Tuning a helical minibinder against a bacterial cupin

Our starting design is an 81-residue minibinder that lays its third and fourth helices across the strands and loops of a bacterial cupin type-2 domain-containing protein.

The target: MEIIKMDQLKGTERWEGITVKKILKNEDTQVMNLVLQPGDKVPEHSVPVNVFFYIVEGKGTLRIGDEKKVVEAKDIIPCTPNTKMSLQADQGEKFVVLNIKTPSL

The starting binder: GAEEEEIMRLLREALRDIKDPRLVAEAEEVVRRMMRRGDARSFVNYLRMLDEEDTRSYVRVMKEMLRREAGSSSGRRRRRR

Here is the predicted structure of the unmutated complex.
């Protein structure tokens, strides 16, 4: 049995201070952990597969298509293929999410 | 235009750590095709989050998607749409 400990992964800083950790990837599932510092934003993008987010820690705002909502720890947010999405951490809080894609890209 | 120049600049920044020059060329080709569709910024923004292995995988998926849209069998009936 493999156990992946998210907090023991270093990750790589990719965009304006956002850390990306590769959690797992196989043909069917791709999981990334995104760590946003207060106020940081993952800019608008879309992918041609199903996505959902699980909020690990903190509060932030997700934009999915034309909808914009504040989300917090333990929330689950689905996003259908080719729907634009962006994420922004609240100003005073670190915002930690899982991004799950099915199938993998 | 100015937007296209910015997108190409961002693309090259996203690809700066890619060691495989064939992958760089493929990604640039995809971006040029996507500029005509208006999707290029989304593609480049996502590439920024990927390492080389995941970039290769994503570029392959997107190339296949673009090939399917341009395919001759579908183009005869859907060119007007």
């Amino acid at each position: 049995m493999e156990i992946i400990k998210m907090d023991q992964l270093k990750g790589t800083e990719r965009w304006e201070g956002i850390t990306v950790k590769k959690i797992l990837k196989n043909e069917d599932t791709q999981v990334m952990n995104l760590v946003l510092q207060p106020g940081d934003k993952v800019p608008e993008h879309s992918v041609p597969v199903n996505v959902f987010f699980y909020i690990v820690e903190g509060k932030g705002t997700l934009r999915i298509g034309d909808e914009k909502k504040v989300v917090e720890a333990k929330d689950i947010i689905p996003c259908t293929p080719n729907t634009k999405m962006s994420l922004q951490a609240d100003q005073g809080e670190k915002f930690v999410v899982l991004n799950i894609k099915t199938p993998s890209l | 235009g100015a937007e296209e120049e910015e997108i190409m600049r961002l693309l090259r920044e996203a690809l700066r750590d890619i060691k495989d020059p064939r992958l760089v060329a493929e990604a640039e080709e995809v971006v040029r095709r996507m500029m005509r569709r208006g999707d290029a910024r989304s593609f480049v923004n996502y590439l920024r989050m990927l390492d080389e292995e995941d970039t290769r995988s994503y570029v392959r998926v997107m190339k296949e998607m673009l090939r399917r849209e341009a395919g001759s069998s579908s183009g005869r009936r859907r060119r007007r749409r």

Helix 3 runs along the target's P43 to V47 loop and reaches its W15. Acidic binder residues in the following turn and early helix 4 meet target lysines K22 and K25, and the rest of helix 4 covers target P48 and L105. Every structure and binding effect here comes from calculation, with no experiment behind it. At each step we mutate the parent sequence, meaning the best design so far, and compare the two.

Step 1. We begin with D54E and M65L. Binder D54 forms salt bridges with target K22 and K25, and M65 rests on target P48. The variant is a poorer predicted binder. L65 still reaches P48, but E54 pairs with target R14 instead, and binder E53 loses its bridge to K22. The longer acid may upset the charge pairing.

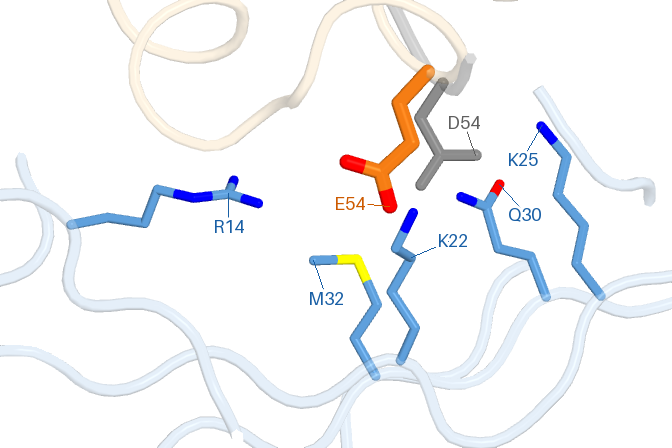
D54E near target R14, K22 and K25, with the old side chain gray, the new one orange and target residues blue. Only one of the repeated predictions is pictured each time, with dashes for its possible hydrogen bonds; a bond that most other predictions lack is treated as absent in the text.

Step 2. Next come D39E and M49L. D39 has no lasting contact with the target, while M49 lies against target V42. Predicted affinity is higher, and this becomes the parent sequence. E39 stays out of contact, and L49 brushes target R14, V20, M32 and V42. A compact, branched side chain may suit this largely nonpolar patch, though we cannot separate the two mutations.

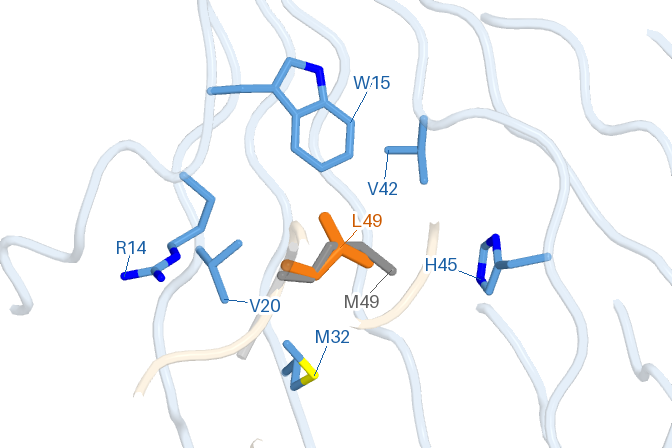
M49L among target R14, V20, M32 and V42.

Step 3. Now take E4D, V24I and S42I. Only S42 is at the interface, touching target H45 and hydrogen bonding to target S46. Predicted affinity is essentially unchanged, so the parent sequence stays. I42 gives up the hydrogen bonds and leans on target H45, S46 and K84, perhaps an even trade.

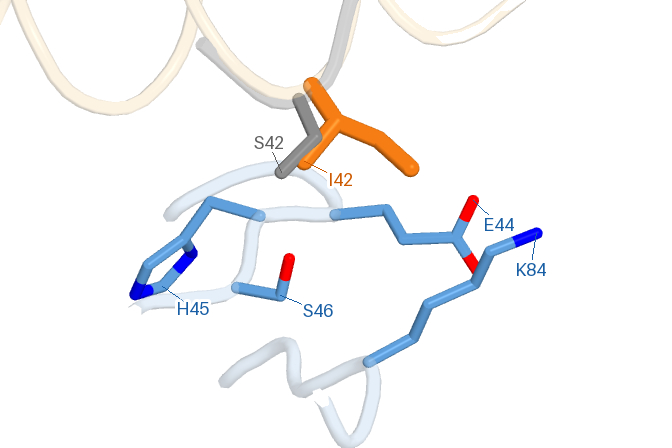
S42I beside target H45, S46 and K84.

Step 4. Here we combine L49K, D54E and Y58Q. L49 skims the nonpolar patch, D54 pairs with the target lysines, and Y58 lies on target L105. The variant underperforms badly in silico and has no reliable docked position. A charge in a greasy patch and a missing aromatic ring are both plausible causes.

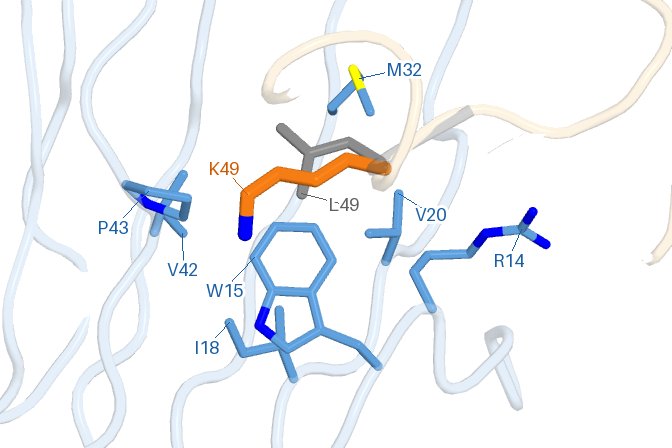
L49K laid onto the earlier design's pose, near target R14, V20, M32 and V42.

Step 5. This step makes Y46R, R48M and D54E. Binder Y46 contacts target H45, V47, K101 and L105, R48 lies against target W15, and D54 bridges the lysines. Predicted affinity is far lower, and the binder cannot be placed with confidence. Arginine probably fits the tyrosine's site poorly, putting positive charge near target K101, but the other mutations may contribute.

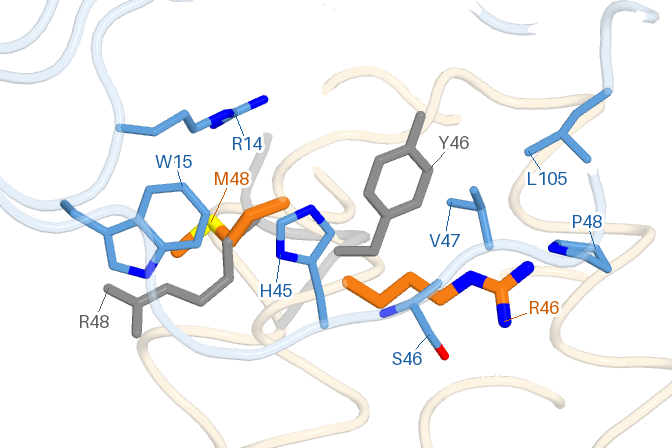
Y46R and R48M with target W15, H45, V47 and L105.

Step 6. Consider S42L, R48Q and L49Y, whose original residues meet target H45 and S46, W15, and the V42 patch, respectively. We get a much poorer predicted binder. All three new side chains find contacts, with Y49 against target V42 and H45. Yet binder E53 loses target K22, and binder S57 and Y58 lose their links to target L105. Extra bulk on helix 3 may be displacing helix 4.

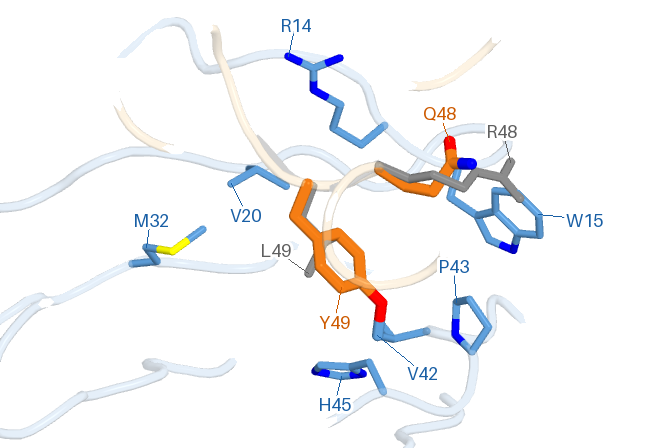
L49Y and R48Q near target W15, V42 and H45.

Step 7. We turn to R48F, L50A and R67D. R48 rests on target W15, L50 grazes target R14 and M32, and R67 makes no steady contact. The variant outperforms the parent sequence in silico and replaces it. F48 keeps W15, while A50 just reaches R14. Binder Y58 gains target V47 and a hydrogen bond to the target S46 backbone, although Y46 releases target K101 and D54 releases K25. An aromatic partner for tryptophan may help, as may less positive charge facing a basic site.

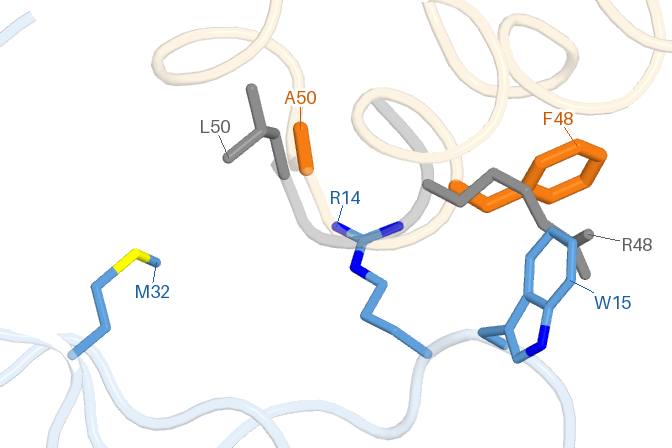
R48F and L50A beside target R14, W15 and M32.

Step 8. The mutations are N45Q, D51E and V61Q. N45 touches target P43 and hydrogen bonds to the E44 backbone, D51 pairs with target K22, and V61 sits on target P48 and L105. Predicted affinity is much lower, with no dependable pose. Each side chain grows longer, which may spoil closely spaced contacts.

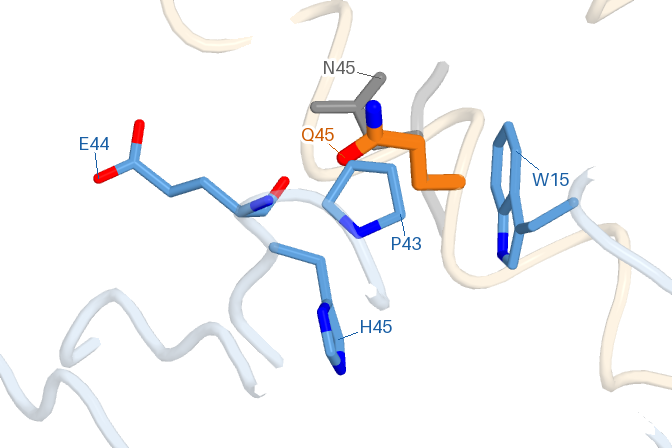
N45Q next to target P43, E44 and H45.

Step 9. Now we try F48H, L49M and V61I, at residues that meet target W15, the V42 patch, and P48 with L105. This one underperforms in silico. H48 keeps W15 and adds a backbone hydrogen bond with target R14, and M49 reaches target W15, V42 and H45. But I61 holds only P48, which binder M62 loses. The larger isoleucine may crowd helix 4.

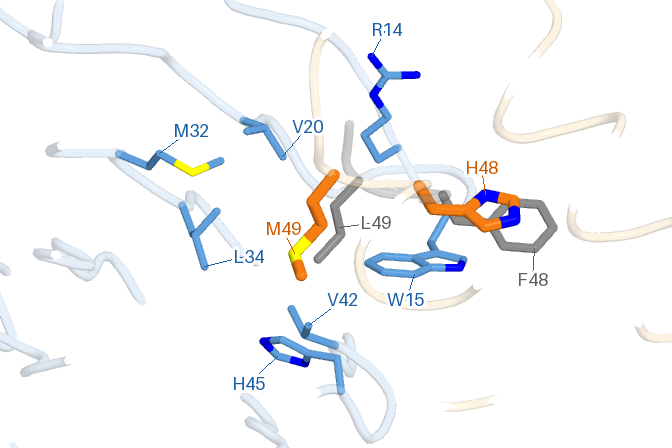
L49M and F48H with target R14, W15, V42 and H45.

Step 10. Next are S42P and V59A. S42 hydrogen bonds to the target S46 backbone, and V59 has no steady target partner. The result is a far poorer predicted binder. P42 settles against target H45, while the D54 bridge to target K22, the S57 bond to target K25 and the V61 contact with target L105 disappear. Helix 4 seems to loosen, though the contacts do not say which mutation is responsible.

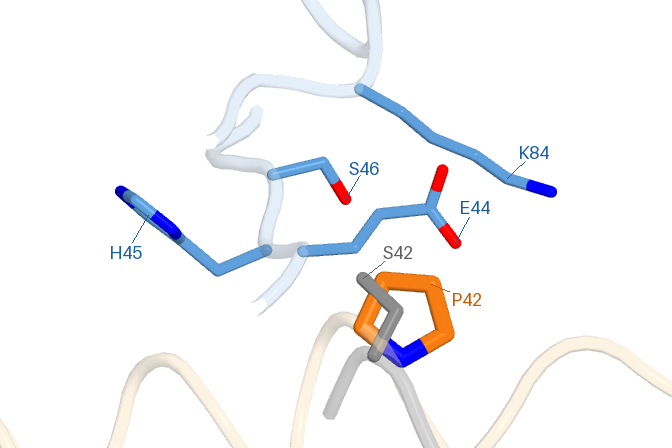
S42P near target H45, S46 and K84.

Step 11. We make D51E, Y58P and M62H. D51 pairs with target K22, Y58 engages target S46 and V47, and M62 covers target P48. The variant underperforms severely in silico, and no trustworthy complex emerges. A mid-helix proline probably distorts helix 4, besides removing the tyrosine's contacts.

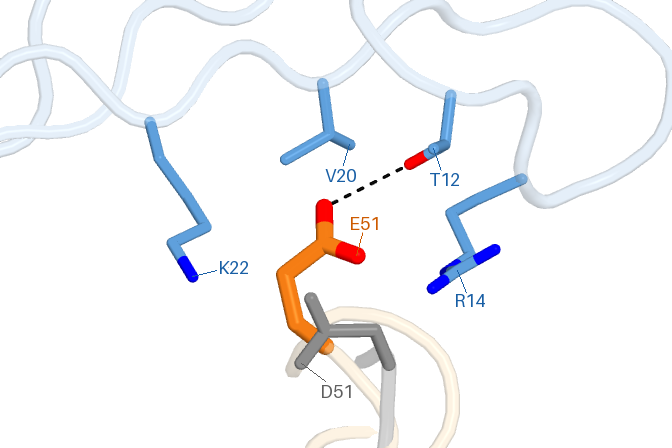
D51E near target R14, V20 and K22.

Step 12. Take S42D, L49I and Y58H. S42 and Y58 both bond to the target S46 backbone, and L49 skims the V42 patch. Predicted affinity is far lower. D42 hydrogen bonds to S46 and forms a salt bridge with target K84, and I49 touches V42, but H58 only grazes target P48 and L105. Losing the tyrosine's hold may outweigh the attractive new bridge.

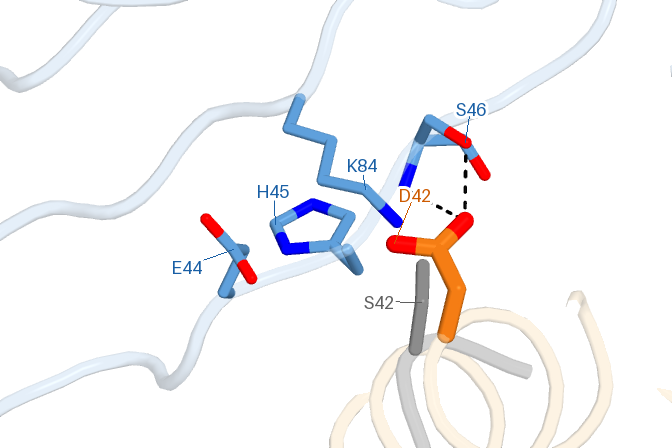
S42D beside target H45, S46 and K84.

Step 13. Here S42P comes with D51T, replacing the serine that bonds to target S46 and the aspartate that pairs with target K22. This is a much poorer predicted binder. P42 meets target H45 and K84, with a backbone hydrogen bond to S46, but T51 hardly reaches K22. The same helix 4 contacts vanish as in step 10, and removing an acid from the lysine likely adds to the cost.

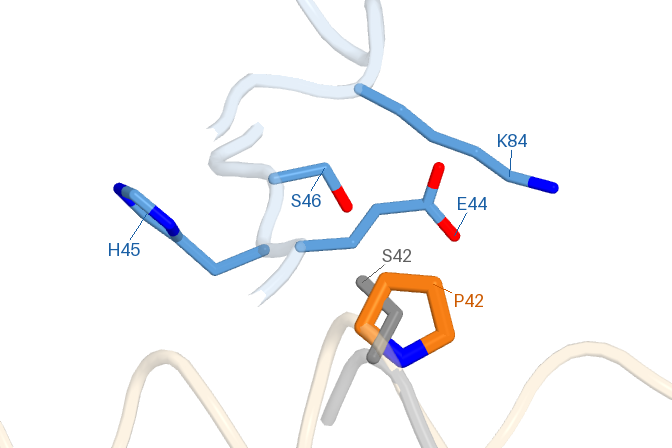
S42P with target E44, H45, S46 and K84.

Step 14. We now combine S42P, V61A and E64R. S42 bonds to target S46, V61 sits on target P48 and L105, and E64 has no lasting contact. Predicted affinity is higher, giving us a new parent sequence. P42 lies against target H45 and K84, A61 keeps both of the valine's partners, and R64 brushes L105. Binder Y58 gains L105 and M65 gains P48. Alanine may let helix 4 sit closer, and the effect of P42 appears to depend on its company.

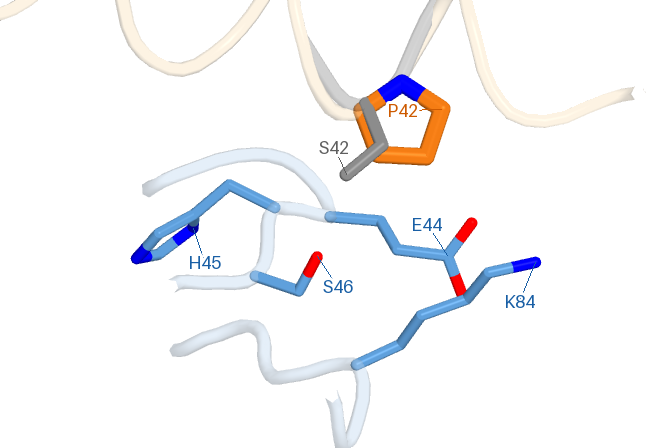
S42P alongside target H45, S46 and K84.

Step 15. The next pair is L47P and A61G. Binder L47 has no steady target contact, and A61 touches target P48 and L105. The variant underperforms by a wide margin in silico. The binder shifts, bringing P47 against target V20 and M32, while Y46 loses target H45 and G61 scarcely meets L105. Proline and glycine both tend to destabilize helices, which could explain the movement.

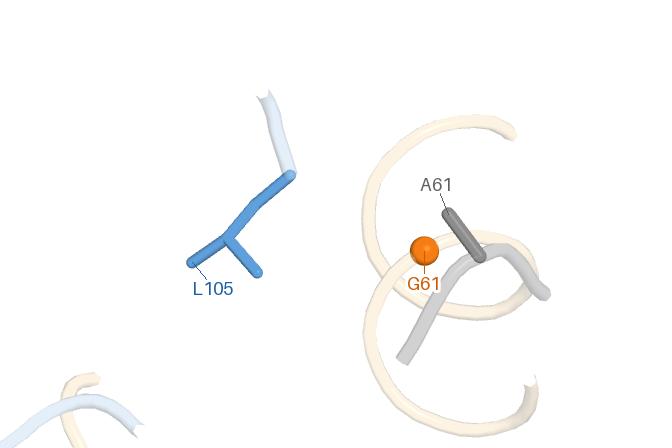
A61G near target L105, with the old binder laid onto the new pose.

Step 16. Then come A50G, Y58K and A61P. A50 grazes target R14, Y58 engages target S46, V47 and L105, and A61 meets target P48 and L105. Predicted affinity is much lower, and the binder's placement is uncertain. Helix 4 loses its aromatic ring and gains a proline, and either could be enough.

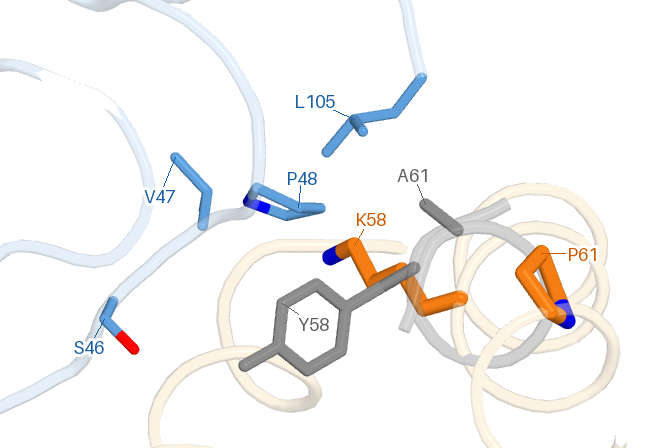
Y58K and A61P by target S46, V47, P48 and L105.

Step 17. We try Y58N and R64Q. Y58 spans target S46, V47 and L105, while R64 only brushes L105. We find a far poorer predicted binder. N58 keeps just L105, Q64 has no steady partner, and binder A61 loses target P48 and L105. Since R64 made so little contact, this is our clearest hint that the tyrosine matters.

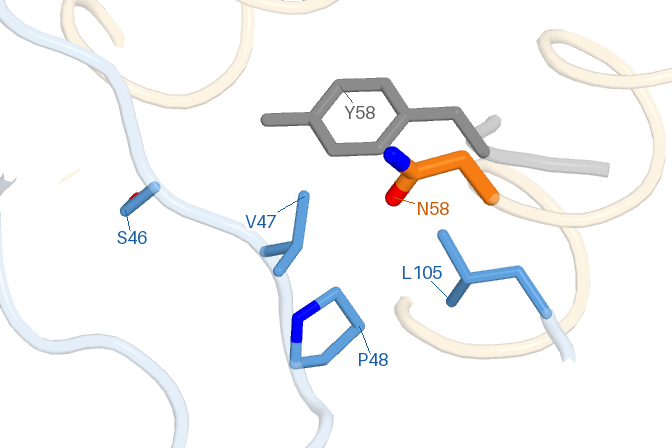
Y58N facing target S46, V47, P48 and L105.

Step 18. Now for A50P, E53Q and Y58R. A50 grazes target R14, E53 pairs with target K22, and Y58 holds target S46, V47 and L105. The variant greatly underperforms in silico, without a credible pose. Losing both an acid and the tyrosine probably weakens separate anchors, and proline may also strain the turn.

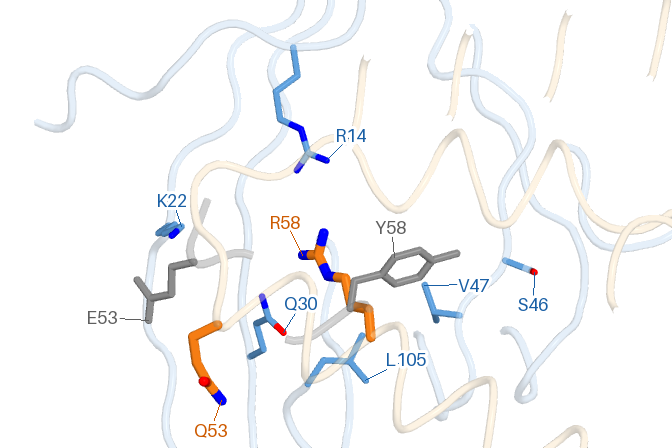
Y58R and E53Q with target K22, S46, V47 and L105.

Step 19. Here we make P42S, Y46R and D54M. P42 touches target H45 and K84, Y46 lies on target H45 and V47, and D54 pairs with target K22. Predicted affinity is far lower, and no reliable arrangement is found. Serine served at 42 in earlier parent sequences, so suspicion falls on the lost ring and the lost charge.

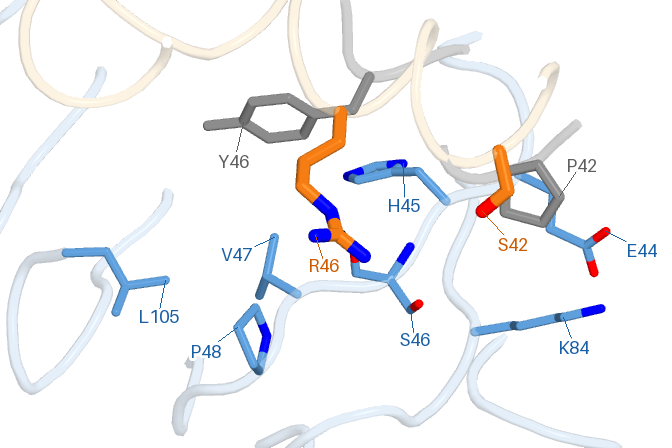
Y46R and P42S near target H45, S46, V47 and K84.

The best design is the one from step 14, carrying D39E, S42P, R48F, M49L, L50A, V61A, E64R and R67D. It is a far better predicted binder than the start, and its interface is modelled with confidence.

Its sequence: GAEEEEIMRLLREALRDIKDPRLVAEAEEVVRRMMRRGEARPFVNYLFLADEEDTRSYVRAMKRMLDREAGSSSGRRRRRR

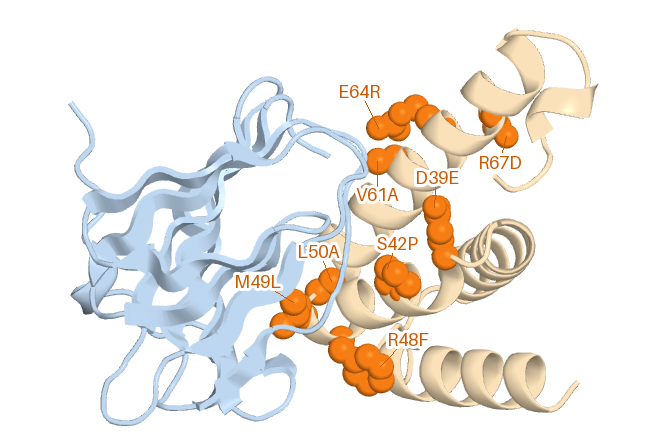
The whole final complex, with the target pale blue, the binder pale orange and side chains that differ from the start as orange spheres.

So what does this target want? Since our mutations came in groups, each preference is an inference. The predictions favor tyrosines at binder positions 46 and 58, the first against target H45 and V47, the second bonding to the S46 backbone and covering V47 and L105. They favor keeping the acids D51, E53 and D54 around target K22, along with N45 for the target E44 backbone and S57 for target K25.

For the nonpolar surfaces, they favor phenylalanine at 48 against target W15, leucine at 49, and a small alanine at 61, with M62 and M65 over target P48. Position 42 is more permissive, accepting serine, isoleucine or proline in the right context. The predictions argue against replacing either tyrosine, lengthening or neutralizing the aspartates, putting charge or extra bulk at 49, and placing proline or glycine at 47, 58 or 61, inside the contacting helices.